The target is a polymer-forming cytoskeletal protein from Pseudomonas, possibly only one domain of it.

Target sequence: MKKLFAALLALLPLTSHADTTIVTGNSSVTINGKTYHGRNVSVSGNGNVVVDGVRQEGSLVGPITVVVNGDANSISTQSGDVRVQGGAKKVKTMSGDVHVAGNILGDVSTMSGDITAQVIKGGAHSETGDIGKGF

Starting nanobody, numbered sequentially along the chain: QVQLQESGGGLVQAGGSLRLSCAASGTIFSDNIMGWYRQAPGKEREFVAAISSGGITVYADSVKGRFTISRDNAKNTVYLQMNSLKPEDTAVYYCAVLDLFTPRPSSPGYWGQGTQVTVSS

The two are predicted to dock like this:
Amino acid sequence: MKKLFAALLALLPLTSHADTTIVTGNSSVTINGKTYHGRNVSVSGNGNVVVDGVRQEGSLVGPITVVVNGDANSISTQSGDVRVQGGAKKVKTMSGDVHVAGNILGDVSTMSGDITAQVIKGGAHSETGDIGKGF
Amino acid sequence: QVQLQESGGGLVQAGGSLRLSCAASGTIFSDNIMGWYRQAPGKEREFVAAISSGGITVYADSVKGRFTISRDNAKNTVYLQMNSLKPEDTAVYYCAVLDLFTPRPSSPGYWGQGTQVTVSS
């Protein structure tokens, strides 16, 4: 008789909400090879980009990687990774990793993501993630 | 404005289980983080677990393997399944909505009223 292994087709997650990454500042932001100009750039895990409240055309493909091409003001990420080529003022992450090539002038907070910079001048709070000098 | 209502606390023997629930009502960003903190008498409030809207979870080391956090995004409800309970787990458990996009700890968070969990030996 026919096997009922087709019942395993429901193993895929039914509730998948895309996490969000937001970067503020005056530097351009490159996300998966595409560069955006604005003061508030956000991207979801589904690849939807919003710049200064304006949804950008198309959706980026693949895992989201964010590069700030200079200094950032604030970086907030749930699970997306962020690299900052300059410094930053404030960093918050849940599980995404944030690497800042320069200094972080204000506070940092993480639940489990790692935050690295040359010097963190503000306060640092971590539930389980590493906050430190990536040098 | 967000309101959080915890339920499911109570008295349980060591080794037992409880399931906490927290329903959020009011205006919540769809990409919020919900979680649980606890406070034992005479101690500071401590982190227990958190879950993102996308299902990413984080646990305190003291509860890993024993507690499971989950959420129903359609109901804005978070759950904490607590297994293999120990007397050390005795505390008031607080539900929280953690707004990743506001500064911590200088920004207001949203907390429930708390539910008592008591684990007898």

Every structure and every verdict on binding below was computed by prediction; none was measured in a laboratory.

The first step replaced a residue in CDR1, the first of the nanobody's three binding loops. Replacement set Ser30→Asp; predicted standing against the parent sequence: about equal. Ser30 had no steady contact with the target, and Asp30 came only within grazing distance of the target's His17. A side chain with so little to touch probably has little to gain or lose, even when it acquires a negative charge. The parent sequence stayed as it was, with Ser30.

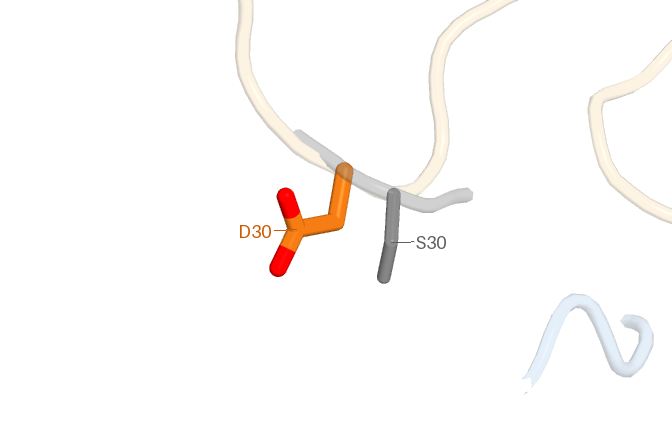
Ser30→Asp in close-up, with the old side chain in gray and the new one in orange; no target residue (blue) is close enough to be drawn. Dashes in these pictures mark polar contacts in a single prediction; some don't hold up in repeat predictions, and the text doesn't count them.

The second step changed two positions in CDR2, the second binding loop. The effect of Ser52→Thr with Gly54→Thr on binding was predicted to be strongly detrimental. In the parent sequence, Ser52 hydrogen-bonded to the target's Asp19 and rested against Met94, while the backbone of Gly54 made its own hydrogen bond to Asp19. The model found no reliable placement for the double variant, so its new contacts cannot be read. Both replacements add bulk where the binder sat close to the target, which may be the problem, but the pair cannot be separated. Neither was kept.

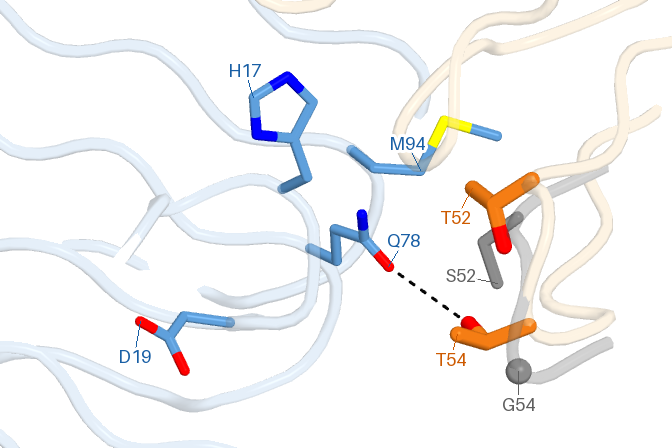
Ser52→Thr and Gly54→Thr in close-up, near the target's His17, Asp19, Gln78 and Met94.

The third step paired a CDR1 position with one in CDR3, the third and longest binding loop. With Ile33→Gln and Pro103→Trp, predicted binding came out far weaker than for the parent sequence. Ile33 had lain against two greasy target residues, Met94 and Met111; Pro103 had only skimmed Lys90 and Lys92. Again the modelled pose was too uncertain to show what the new side chains did. Glutamine is polar and a poor match for two methionines, and tryptophan is far larger than proline, so either could have contributed. The parent sequence kept Ile33 and Pro103.

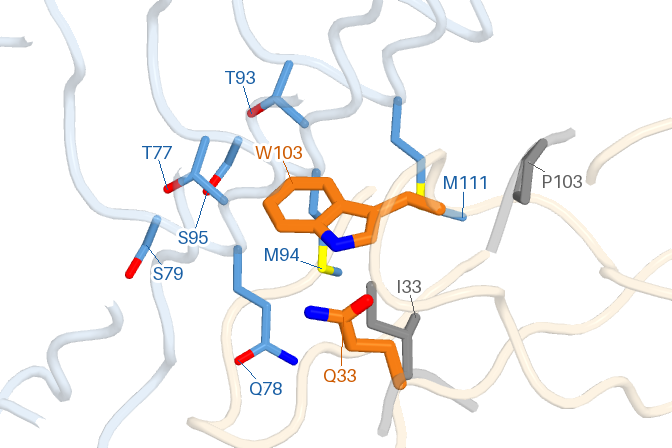
Ile33→Gln and Pro103→Trp laid onto the earlier design's pose, near the target's Gln78, Met94 and Met111.

The fourth step stayed in CDR3. Predicted effect on affinity, Asp99→Thr: detrimental. Asp99 had sat at the edge of contact with the target's Lys92, whereas the backbone of Thr99 formed a hydrogen bond to that same lysine. On contacts alone this looks like a gain, so they do not explain the result. One possible reason is charge: aspartate is negative and can attract a lysine at short range, and threonine cannot. Asp99 remained.

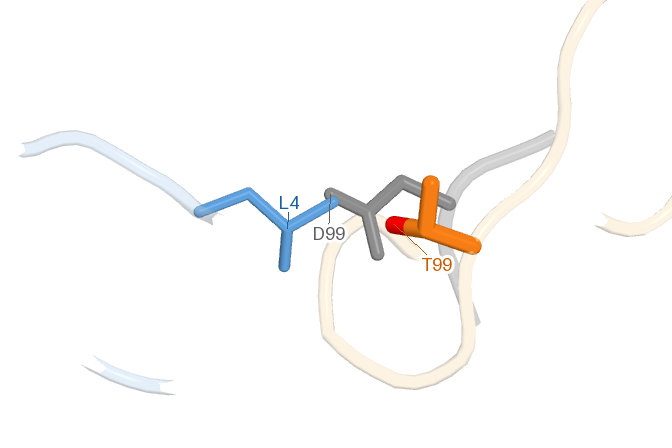
Asp99→Thr, with the old binder laid onto the new pose; the target's Leu4 is the residue drawn.

The fifth step joined a CDR1 position to a CDR3 position. Here is what Phe29→Asp and Leu98→Glu were predicted to do to this binder together: they raised its affinity by a large margin. Residue 29 had no steady contact with the target before or after. Leu98 had rested against Met111; Glu98 instead formed a salt bridge with Lys92. Nearby, Pro103 settled against Val91, Asp107 and Val108. The pairing of opposite charges at Lys92 is a likely contributor, but the two replacements were not tested apart, so Asp29 may have helped too. Both were carried forward, and the parent sequence now had Asp29 and Glu98.

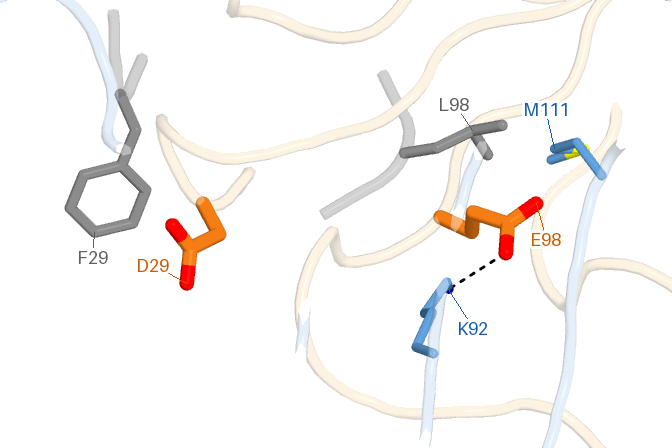
Phe29→Asp and Leu98→Glu in close-up, with the target's Lys92 and Met111.

The sixth step returned to CDR2. With Ser52→Gly in place, predicted binding fell sharply. In the new parent sequence, Ser52 hydrogen-bonded to the target's Gln78 and lay against Met94. Gly52 has no side chain to do either, and merely brushed both residues. Hydrogen bonds appeared from the backbone of Gly54 to Gln78 and from Asn73 to His17, while the one from the backbone of Arg104 to Ser109 disappeared. The simplest inference is that the serine hydroxyl was doing useful work. Ser52 stayed.

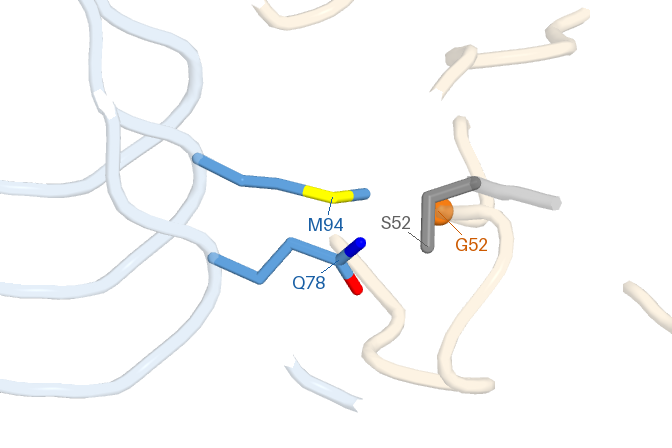
Ser52→Gly in close-up, with the target's Gln78 and Met94.

The seventh step altered two neighbors in CDR3. Replacement set Thr102→Trp, Pro103→Ser; predicted standing against the parent sequence: far below it. The backbone of Thr102 had hydrogen-bonded to Lys92, and Pro103 had nestled among Lys90, Val91, Lys92, Asp107 and Val108. Trp102 spread over Lys90, Val91 and Lys92, but Ser103 held no steady contact, and the backbone hydrogen bond from Arg104 to Ser109 was lost. Tryptophan's broad surface apparently did not make up for what went missing, though the pair leaves each share unknown. Both original residues were retained.

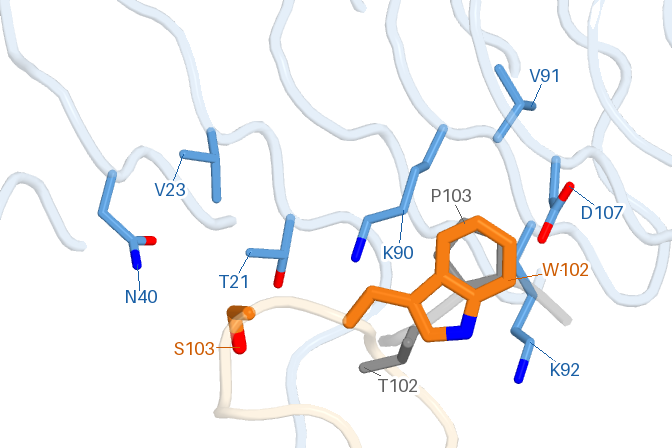
Thr102→Trp and Pro103→Ser, with the old binder laid onto the new pose, near the target's Lys90, Val91, Lys92 and Asp107.

The eighth step revisited position 98 by itself. The effect of Glu98→Arg on binding was predicted to be strongly detrimental. Glu98 had paired with the target's Lys92. Arg98, positively charged, formed its salt bridge with Glu127 instead. Meanwhile the backbone hydrogen bond from Leu100 to Ser76 vanished, and Pro103 lost its contacts with Val91 and Val108. One salt bridge had replaced another, so the number of charge pairs is not the whole story; placing a positive charge near Lys92 probably disfavors the original arrangement. Glu98 stayed.

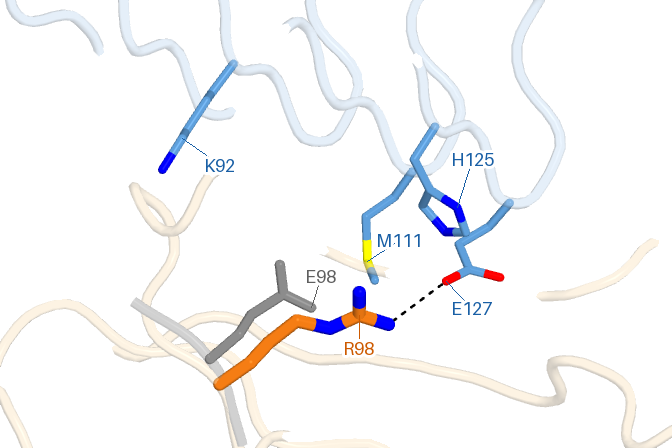
Glu98→Arg in close-up, with the target's Lys92, Met111, His125 and Glu127.

The ninth step moved one residue along. With Asp99→Lys, predicted binding came out far weaker than for the parent sequence. In both versions, the backbone of residue 99 hydrogen-bonded to Lys92, so that contact cannot account for the change. The side chain's charge, however, had flipped from negative to positive beside a lysine, and like charges repel. The backbone hydrogen bond from Leu100 to Ser76 was also lost. Asp99 was kept.

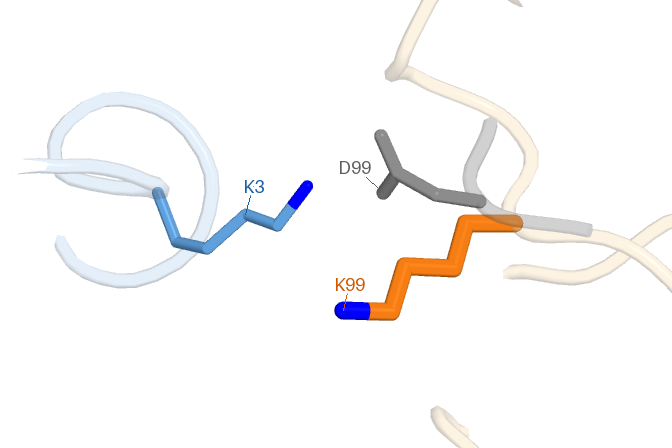
Asp99→Lys in close-up, with the target's Lys3.

The tenth step lay near the end of CDR3. Predicted effect on affinity, Ser107→Gly: beneficial. The residue only grazed the target's His125, both as serine and as glycine. The changes appeared elsewhere: Ile56 reached Asp19, Asn73 rested against His17, and Phe101 met Ile22. Glycine is smaller and more flexible than serine, which might let the loop settle differently, but the contacts do not show how one change led to the others. Gly107 was carried forward, joining Asp29 and Glu98 in the parent sequence.

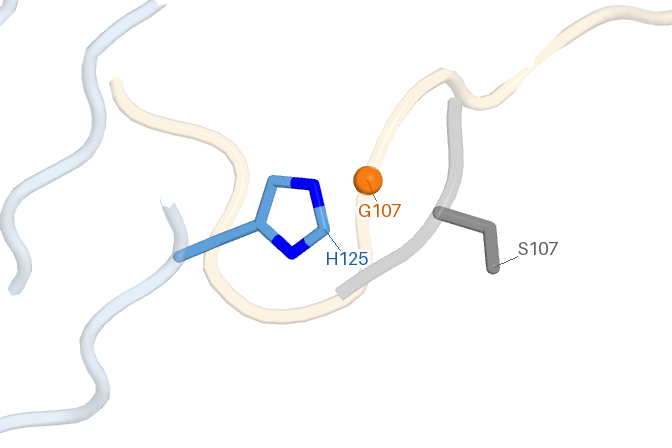
Ser107→Gly in close-up, with the target's His125.

The eleventh step combined CDR2 and CDR3. Here is what Ser52→Ile and Pro105→Asn were predicted to do to this binder: they lowered its affinity severely. Ser52 had hydrogen-bonded to Gln78 and touched Met94, and Pro105 had lain against Asp107 and Gly123. No trustworthy pose emerged for the variant. Isoleucine cannot make serine's side-chain hydrogen bond, which offers a partial reason, but the contribution of Asn105 remains unknown. The parent sequence was unchanged.

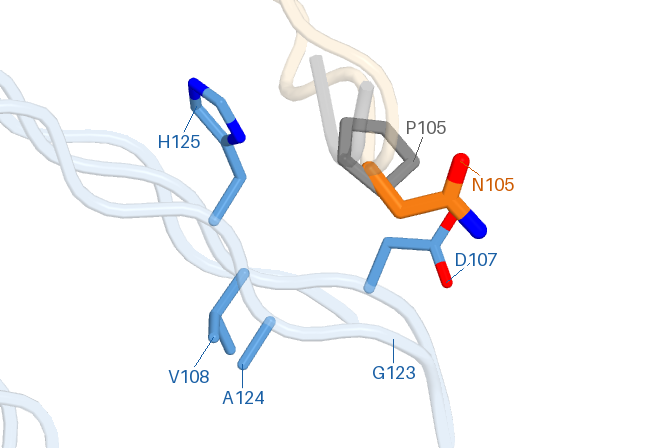
Pro105→Asn in close-up, with the target's Asp107, Val108, Gly123, Ala124 and His125.

The twelfth step also spanned those two loops. With Gly54→Asn and Pro103→Glu in place, predicted binding dropped steeply. Gly54 had lightly touched His17, Ala18, Asp19 and Gln78; Asn54 leaned on His17 and Ala18 and hydrogen-bonded to Gln78. Glu103 gained a salt bridge with Lys90 but gave up proline's broad contact with Lys90, Val91, Lys92, Asp107 and Val108. The backbone hydrogen bond from Thr102 to Lys92 also went. The new polar contacts evidently did not compensate in the model, and the losses cannot be assigned to one replacement. Neither was kept.

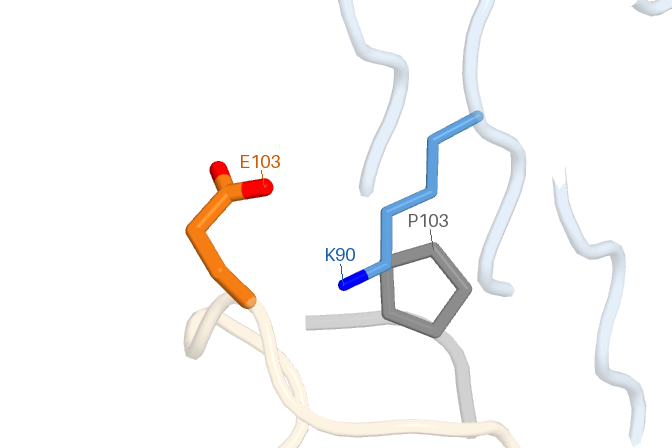
Pro103→Glu, with the old binder laid onto the new pose, near the target's Lys90.

The thirteenth step was a single CDR2 change. Replacement set Ile56→Lys; predicted standing against the parent sequence: far weaker. Ile56 had rested against Asp19, Gln78 and Ser79, whereas Lys56 lay against Ser95. Ser52 swapped its hydrogen bond from Gln78 to Asp19, and Val58 lost its contact with Met111. A long, charged side chain is a poor stand-in for a compact greasy one, and here it seems to have disturbed the neighboring contacts as well. Ile56 remained.

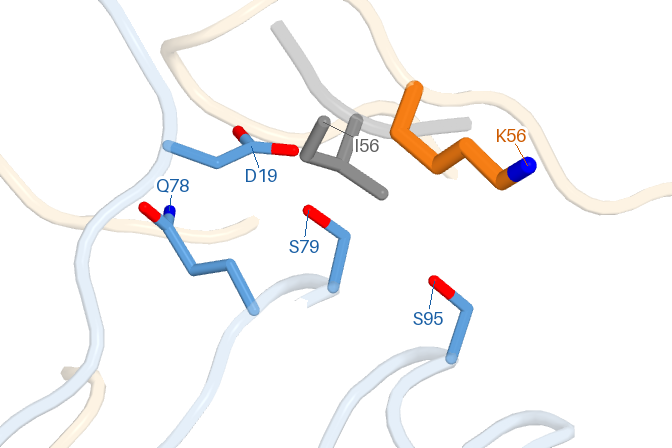
Ile56→Lys in close-up, with the target's Asp19, Gln78, Ser79 and Ser95.

The fourteenth step changed adjacent CDR3 residues. The effect of Asp99→Tyr with Leu100→Ile on binding was predicted to be severely detrimental. The backbone hydrogen bond from residue 99 to Lys92 survived. Ile100 touched more of the target than Leu100 had, adding Lys92, Thr93 and Met94 to Gln78. Yet Ser52 lost its hydrogen bond to Gln78, and both Ser53 and Asn73 came away from His17. Losing aspartate's negative charge near Lys92 may again have mattered, although the paired change prevents a firm assignment. Asp99 and Leu100 stayed.

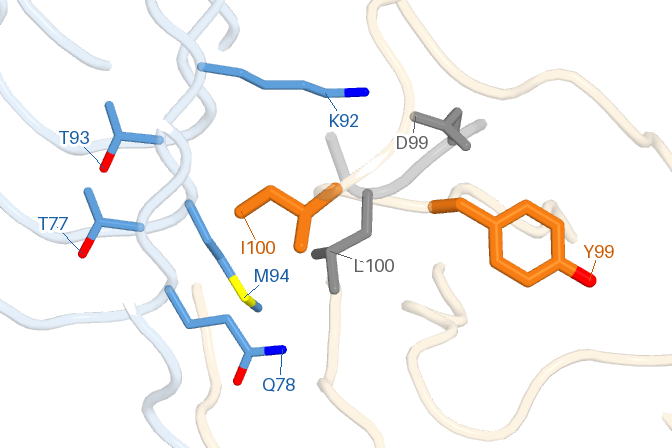
Asp99→Tyr and Leu100→Ile in close-up, with the target's Gln78, Lys92, Thr93 and Met94.

The fifteenth step tested position 103 alone. With Pro103→Asp, predicted binding came out far weaker than for the parent sequence. Proline's contacts with Lys90, Val91, Lys92, Asp107 and Val108 gave way to a backbone hydrogen bond from Asp103 to Lys90. The whole binder shifted: Tyr37 left Glu127, Phe47 left Thr128, and Ser52 lost its hydrogen bond to Gln78. A small, charged side chain probably cannot replace proline's nonpolar surface here, particularly with the target's own Asp107 close by. Pro103 was retained.

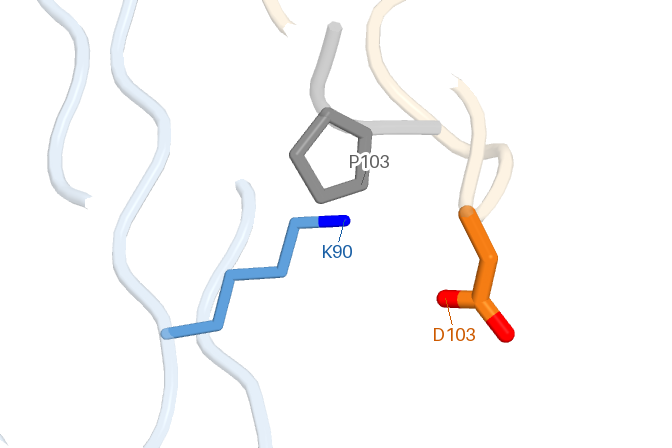
Pro103→Asp, with the old binder laid onto the new pose, near the target's Lys90.

The best design overall was therefore the starting nanobody with Phe29→Asp, Leu98→Glu and Ser107→Gly, predicted to bind far better than the start.

Final sequence: QVQLQESGGGLVQAGGSLRLSCAASGTIDSDNIMGWYRQAPGKEREFVAAISSGGITVYADSVKGRFTISRDNAKNTVYLQMNSLKPEDTAVYYCAVEDLFTPRPSGPGYWGQGTQVTVSS

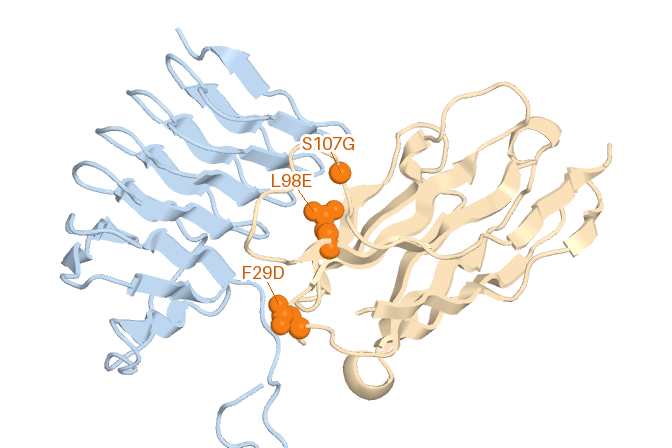
The whole final complex, with the target in pale blue, the binder in pale orange, and the side chains that differ from the start as orange spheres.

What the predictions favor for this target begins with charge around its Lys92. Position 98 suits an acid: glutamate arrived in a greatly improved pair, and arginine alone undid much of the benefit. Position 99 also favors aspartate, since threonine and lysine each did worse alone, as did tyrosine alongside another change. Positive charge is best avoided at both.

Position 103 calls for proline's compact, nonpolar surface. Aspartate failed there by itself in the predictions, and tryptophan, serine and glutamate did so in pairs. Position 52 favors serine, small and able to hydrogen-bond to Gln78; glycine alone was much worse, while threonine and isoleucine were tested only with partners. Position 56 favors a greasy side chain over lysine.

Other lessons are more tentative. Ile33, Ala50 and Val58 line the greasy patch formed by Met94 and Met111, so nonpolar side chains look sensible, but none was tested alone. Gly54 may need to stay small, and Pro105 may be worth keeping, though changes at both came only in pairs. Glycine at 107 was favored without a clear contact-based reason, and position 30 appeared tolerant. Above all, a new hydrogen bond or salt bridge is not enough if it costs the contacts already holding the interface together.